The binder covers a mostly helical surface of a bacterial putative PIN domain protein, where tyrosines, leucines and valines form a nonpolar patch beside a polar loop. The binder itself is a 71-residue minibinder. All structures and effects on binding described here are computational predictions, not measurements.

Target sequence: MLLYLDTCCFNRPFDEQAQVKIRLETEAKLHIQQLILEGKYKLAWSYVLDYENNLNPYVERQSRILQWKNIAKKTCNEAESILQEVEKLQKLGLKVVDSLHIACAMYLQCAYIITTDTGMLNKNVPKITVVNPIDFVRKESAA

Starting binder sequence: NESKEMVEQMISVLFYKIEKGELTSEKEVKRTVRQLKFFLKLFRNAGEITDEEYKDFKKQLKDLVKEFRRR

Here is the predicted structure of the unmutated complex.
Amino acid sequence: MLLYLDTCCFNRPFDEQAQVKIRLETEAKLHIQQLILEGKYKLAWSYVLDYENNLNPYVERQSRILQWKNIAKKTCNEAESILQEVEKLQKLGLKVVDSLHIACAMYLQCAYIITTDTGMLNKNVPKITVVNPIDFVRKESAA
Amino acid sequence: NESKEMVEQMISVLFYKIEKGELTSEKEVKRTVRQLKFFLKLFRNAGEITDEEYKDFKKQLKDLVKEFRRR
């Protein structure tokens, strides 16, 4: 099963942890990353993740996130079909970069896109499951 | 305009890597430029940058490739 984590999901542990929701999202995301390391899930990557991570002004955070690229099993690069899919996704009210993450995940045939971005989570995206890391861990545990 | 700033930052990172010698392959510079042009198309098609801004960014990328070759 192939999973896609977006940039905000990767960065969650570095966000302010005063809010309980943020701490729970951090713990859930770290658990998912451990399951990937154990081989239960495969990790997807994309050029969008590369470019957003390159904009991170904190070099240590940038480097730690980049290590996950080396673990990824599939990487999405630019393609004309992704442009077309982004245009469809934007009609749902998604921002360009969010649409691009989802389009890349769809192109790689990911089962889930895991995100903490409410803009993504609040849209009814066809063909792929957009899920918060807390909800992913809960569903995985109930199975 | 967050999309315009994002593109400006992406171009600045590319220029910085060339200046520091972290990116020395013409093949890699051209690949990065192609990917940045793809972002420009997405932002222009979404109306997040203007046609004039799109043309200006493409020119900046073209000039950057010329400068890379002159080194």

At the start, M6 and M10 on the binder's first helix lie against target L55. The second helix supplies most of the interface: T32, Q35, L36 and F39 gather around target Y51, R34 forms a salt bridge with target E78, and F38, L42 and F43 cover nonpolar side chains that include target L83, V96 and L100. This design is the first lead.

The predicted outcome of F38→S is a large gain in binding to the target. The phenylalanine, on the second helix, rests against target Y47, E78, A79 and L83, whereas serine hydrogen-bonds to E78. Binder Q35 also gains a hydrogen bond to target N77, and binder E2 a salt bridge to target K95. A small polar group probably fits beside the acidic loop better than a bulky ring. This variant becomes the current lead.

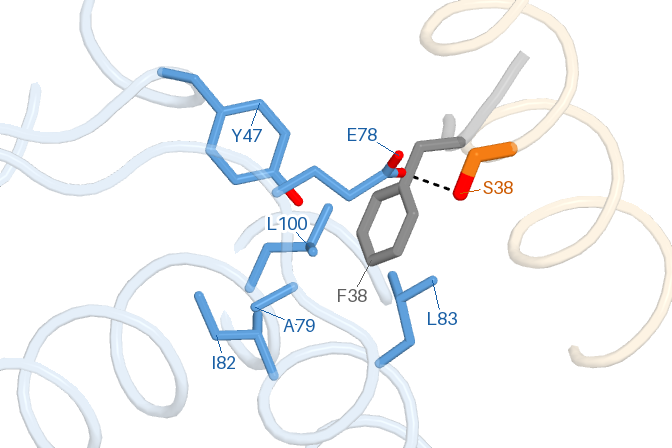
F38→S beside target Y47, E78 and L83, with the old side chain in gray, the new one in orange and target residues in blue. Here and below, any dashes link polar atoms that lie close in one sampled model; the discussion ignores those that don't recur across predictions.

The modelled affinity of the Q35→N variant, set against the current lead, comes out about even. Shorter by one methylene, the amide still touches and hydrogen-bonds to target Y51 but gives up its bond to target N77, which suggests that this bond is dispensable here. The edit is not kept.

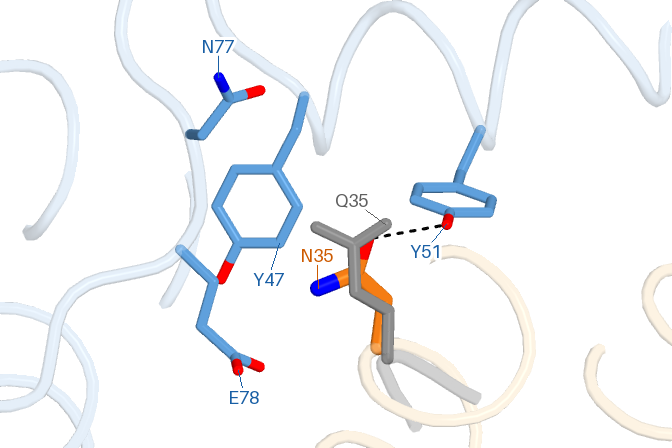
Q35→N among target Y47, Y51, N77 and E78.

Predicted binding with Q9→V + L36→F + F43→Y worsens sharply. Each new side chain keeps its predecessor's partners, and Y43 adds a hydrogen bond to target Y51, but binder T32 and Q35 stop packing against that tyrosine. Two enlarged side chains may crowd it, although no single edit can be blamed. The lead stands.

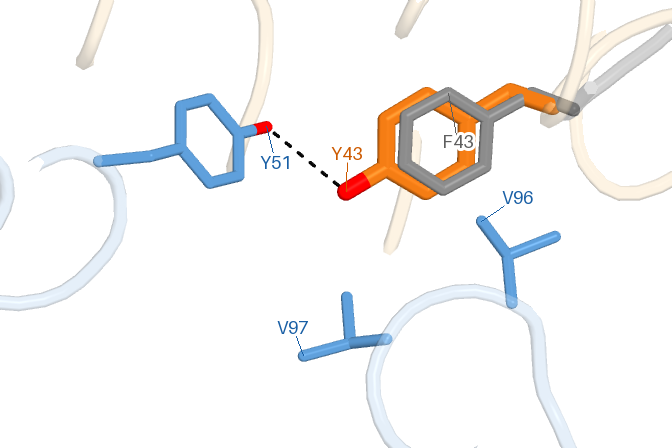
F43→Y with target Y51, V96 and V97.

With E2→D + L42→S + E48→F, computed binding weakens greatly. In the lead, E2 pairs with target K95, L42 sits against target V86, V96 and L100, and the binder's loop residue E48 hydrogen-bonds to the backbone of target V96. The variant cannot be placed reliably, so its contacts are unknown. Putting a hydroxyl on a nonpolar patch is one plausible cost, and all three edits are dropped.

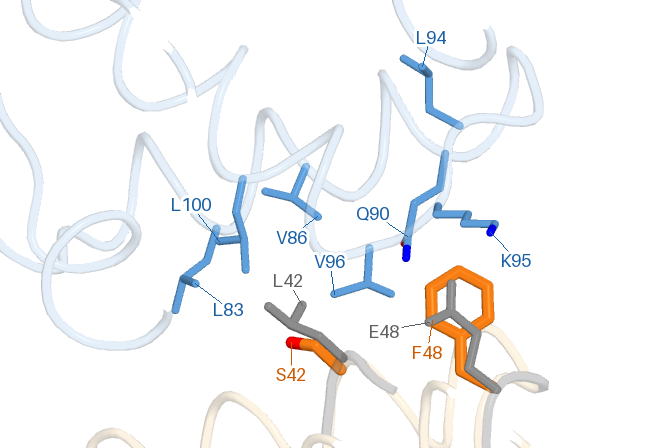
L42→S and E48→F, laid onto the earlier design's pose, near target V86, V96 and L100.

The Q9→R variant looks, in prediction, like neither a better nor a worse binder than the current lead. Arginine preserves this first-helix position's contact with target L55 and adds a hydrogen bond to its backbone. That bond may do little more than replace one to water, and Q9 stays.

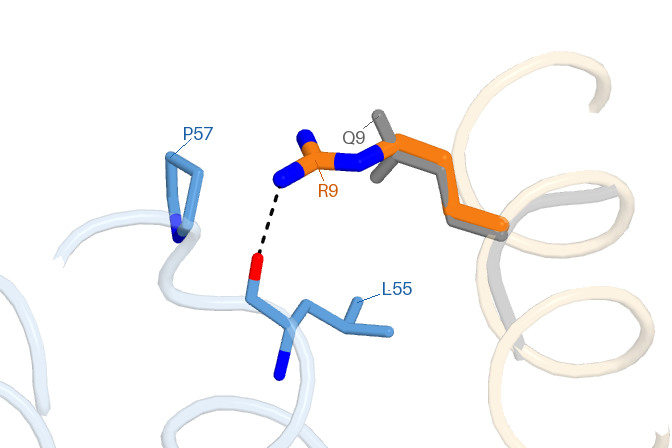
Q9→R beside target L55 and P57.

The computed outcome of V13→T + L36→Y + S38→Y is a large loss of binding. Y36 hydrogen-bonds to target Y51 and E78, Y38 to target E87, and T13 meets target Y51, but these contacts belong to a shifted pose in which binder M6 and M10 leave target L55. The two added rings may be too large for the original fit. The lead is unchanged.

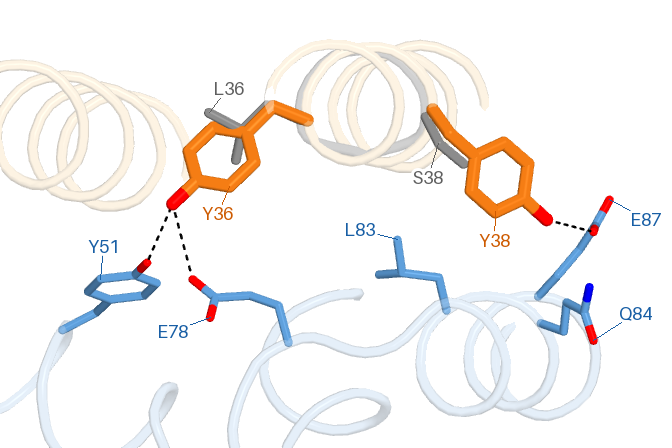
S38→Y and L36→Y near target Y51, E78, L83 and E87, with the old binder laid onto the new pose.

The expected affinity of the T32→L + S38→R + A46→L variant comes out far behind the current lead. R38 forms a salt bridge with target E78, and L46 reaches target Q90 and V96. However, L32 lacks the threonine's contact with target Y51, and binder M6 and Q9 lose target L55. Local gains seem to come at the expense of packing elsewhere, and the variant is set aside.

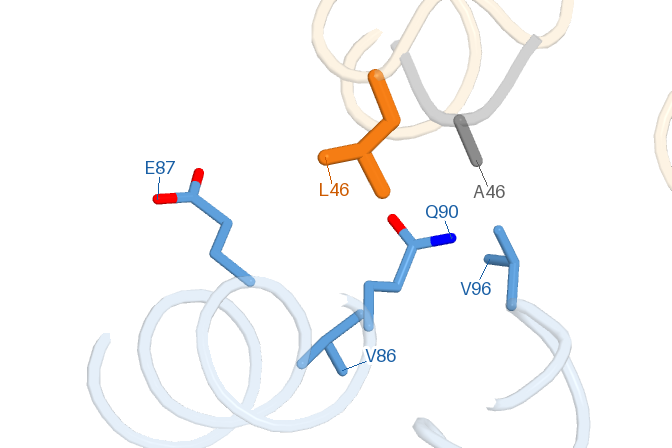
A46→L with target V86, E87, Q90 and V96.

Modelled binding with F43→R worsens markedly. The phenylalanine covers target V96 and V97, while arginine touches only V96. The binder shifts, and its M6 loses target L55 and V97. The valine side chains offer nothing to compensate a charge, so this single edit suggests that position 43 needs a largely nonpolar residue. F43 is retained.

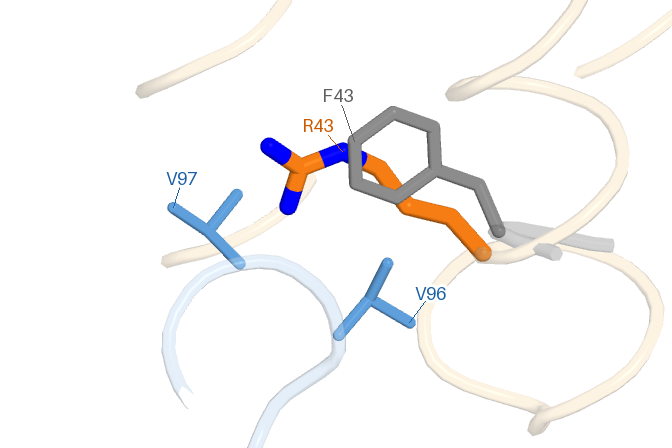
F43→R against target V96 and V97.

With V13→I + Q35→N + L42→A, predicted binding improves. I13, on the first helix, packs against target N54 and L55, which valine only grazed. N35 leaves target Y51 for Y47 and hydrogen-bonds to target N77 and the backbone of E78. A42 keeps only target L100, while binder S38 now directs its hydrogen bond to target Y47. Since Q35→N alone changed little, the gain presumably needs at least one of the other edits. All three are carried forward in the new lead.

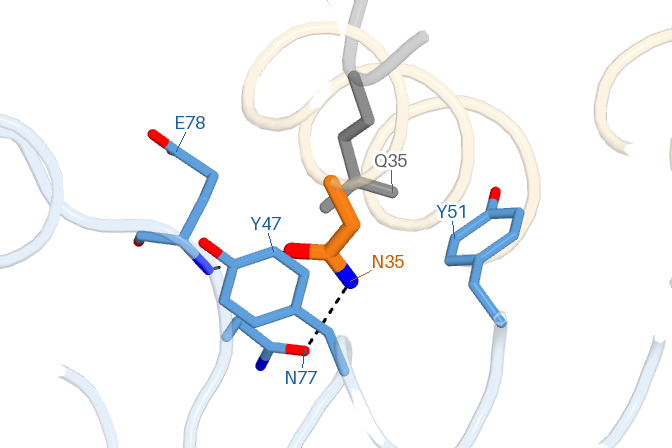
Q35→N with target Y47, Y51 and the loop residues N77 and E78.

The K17→F variant is predicted to be a much worse binder than the current lead. The lysine, on the first helix, scarcely reaches target N54, and the ring packs against it. These contacts do not explain the loss, though trading a charge for a nonpolar ring beside a polar residue may be unfavorable. K17 stays.

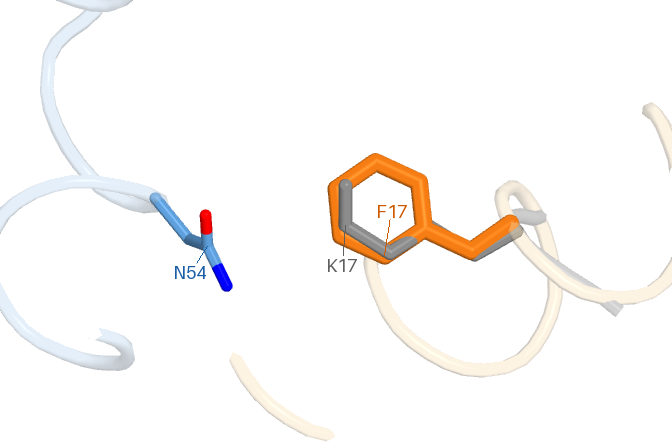
K17→F beside target N54.

The modelled outcome of L36→E + S38→A + F43→H is a severe loss of binding, and no dependable pose emerges. In the lead, L36 lies on target Y51, S38 bonds to target Y47, and F43 covers target V96 and V97. Making two nonpolar contacts polar while removing the serine hydroxyl plausibly undermines all three sites. None of the edits is kept.

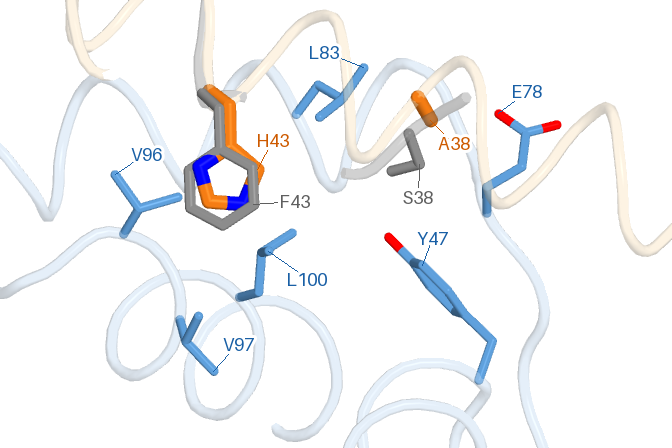
S38→A and F43→H, laid onto the earlier design's pose, near target Y47, E78, V96 and V97.

The computed affinity of the L14→A + L36→I + F43→M variant comes out roughly level with the current lead. I36 still meets target Y51, and M43 keeps target V96 though not V97. L14 hardly touched the target, and alanine makes no lasting contact. Positions 36 and 43 appear to accept other nonpolar shapes, but the lead stays as it is.

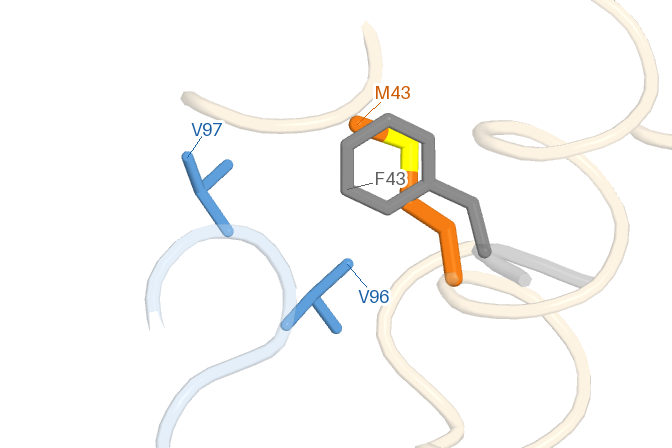
F43→M against target V96 and V97.

Binding with S38→G is expected to worsen. Serine hydrogen-bonds to target Y47 and packs against Y47 and E78, whereas glycine only brushes target E78 and L83. Smallness alone is apparently not enough: the lost contacts may matter, as may glycine's tendency to loosen a helix. S38 is retained.

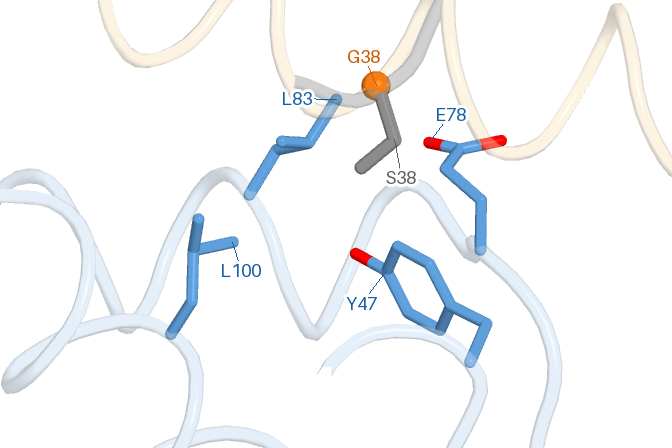
S38→G among target Y47, E78, L83 and L100.

With Q9→R, now made in the newer lead, predicted binding holds steady. Arginine lies against target L55, which glutamine only skims in this design. Extra contact from position 9 again seems to count for little, and the edit is not adopted.

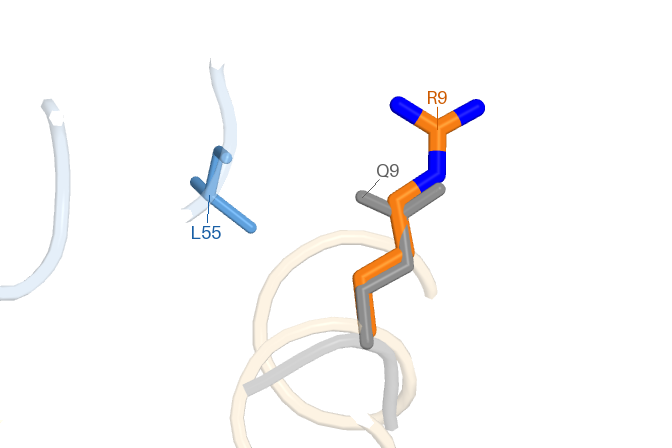
Q9→R next to target L55.

The M10→F + I13→Y + L36→Y variant looks, as modelled, like a far worse binder than the current lead. F10 and Y36 stay on target Y51, and Y13 exchanges target L55 for a hydrogen bond to target Q62. Meanwhile binder S38 loses both its bond and its packing with target Y47. Three new rings may keep the second helix from seating as before. The lead stands.

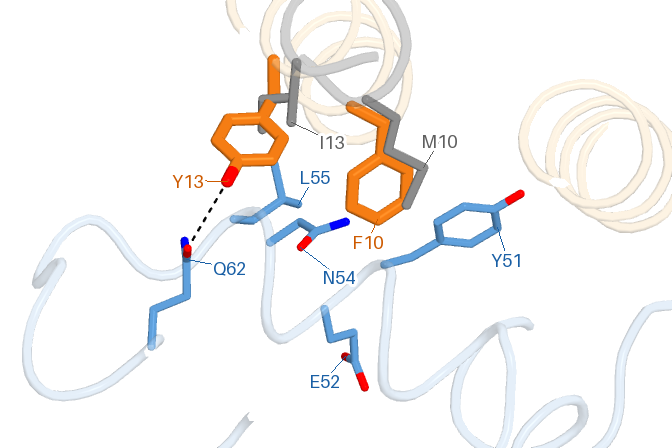
M10→F and I13→Y near target Y51, N54, L55 and Q62.

The predicted outcome of M10→V + L36→M + F43→Y is no real change in binding. All three positions keep their partners and Y43 adds a hydrogen bond to target Y51, while binder I13 loses target N54 and L55. Tyrosine is thus tolerated at 43 in this setting, hinting that the earlier loss with F43→Y depended on the residues around it. The edits are not carried forward.

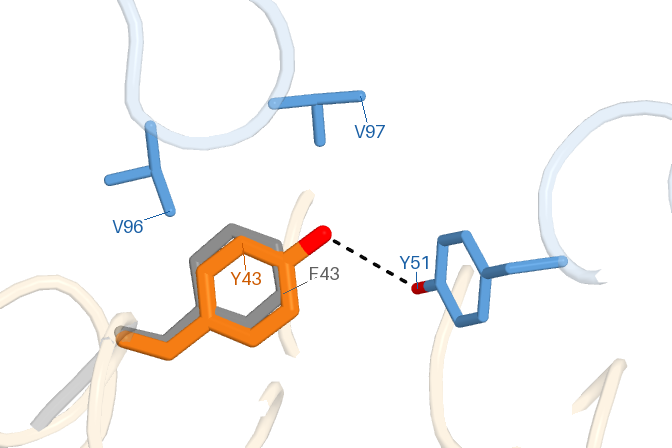
F43→Y beside target Y51, V96 and V97.

The expected affinity of the R31→Q variant, set against the current lead, comes out about even. Glutamine touches target N77 from the second helix as arginine did, although binder R34 loses its salt bridge to target E78. Neither that bridge nor the charge at 31 appears essential. The lead keeps R31.

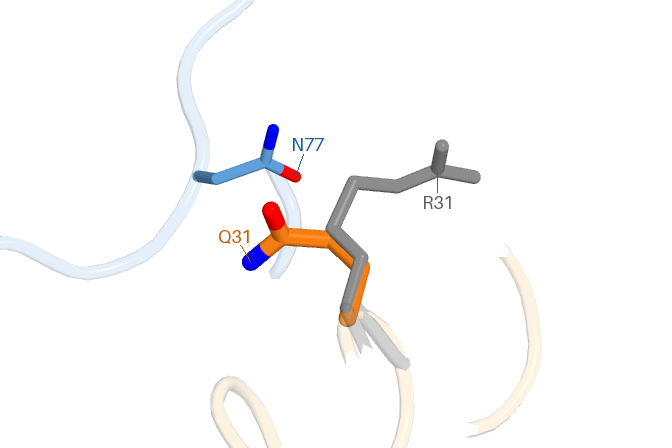
R31→Q beside target N77.

Computed binding with I13→T + K17→L + R34→Y worsens greatly, and the variant has no trustworthy placement on the target. The edits replace the isoleucine that lies on target N54 and L55, the lysine near target N54, and the arginine paired with target E78. Reduced nonpolar contact and the removal of two positive charges could both contribute, but their effects cannot be separated. The variant is dropped.

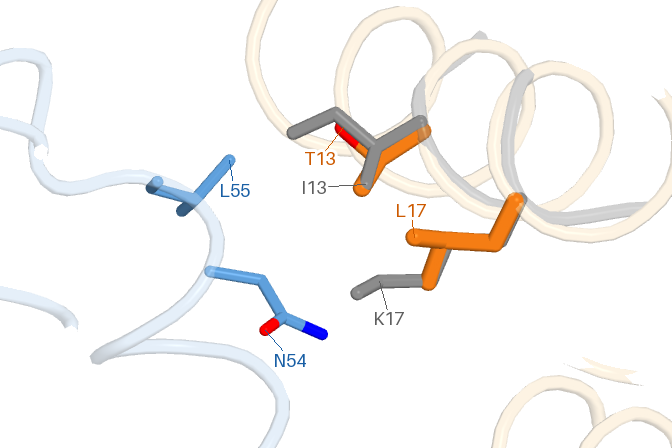
I13→T and K17→L, laid onto the earlier design's pose, near target N54 and L55.

The best design overall carries V13→I + Q35→N + F38→S + L42→A and is predicted to bind far better than the starting design.

Final binder sequence: NESKEMVEQMISILFYKIEKGELTSEKEVKRTVRNLKSFLKAFRNAGEITDEEYKDFKKQLKDLVKEFRRR

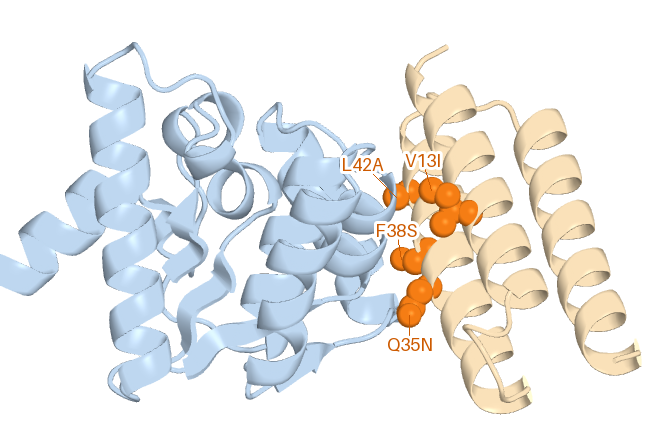
The whole final complex, with the target in pale blue, the binder in pale orange and the side chains that differ from the start as orange spheres.

Against this target, the predictions favor a binder with a nonpolar face of moderate bulk. Binder M6, M10, I13 and L36 together cover target Y51 and L55, and F39, which is never varied, spans target Y47, V48, Y51 and L100. Binder position 43 needs a largely nonpolar side chain over target V96 and V97: phenylalanine serves, methionine and tyrosine are tolerated in some combinations, and arginine is strongly disfavored. Position 36 accepts leucine, isoleucine or methionine, whereas every variant with a ring or a charge there fares much worse, always alongside other edits. Alanine suffices at 42, at least together with I13 and N35.

Beside target Y47 and the N77–E78 loop, the predictions favor short side chains that can hydrogen-bond, above all serine at binder position 38, with an amide at 35. The choices to avoid are bulky residues or glycine at 38 and phenylalanine in place of K17. An added hydrogen bond or salt bridge is no assurance of better predicted binding, particularly when existing packing on target Y47, Y51 or L55 is lost with it.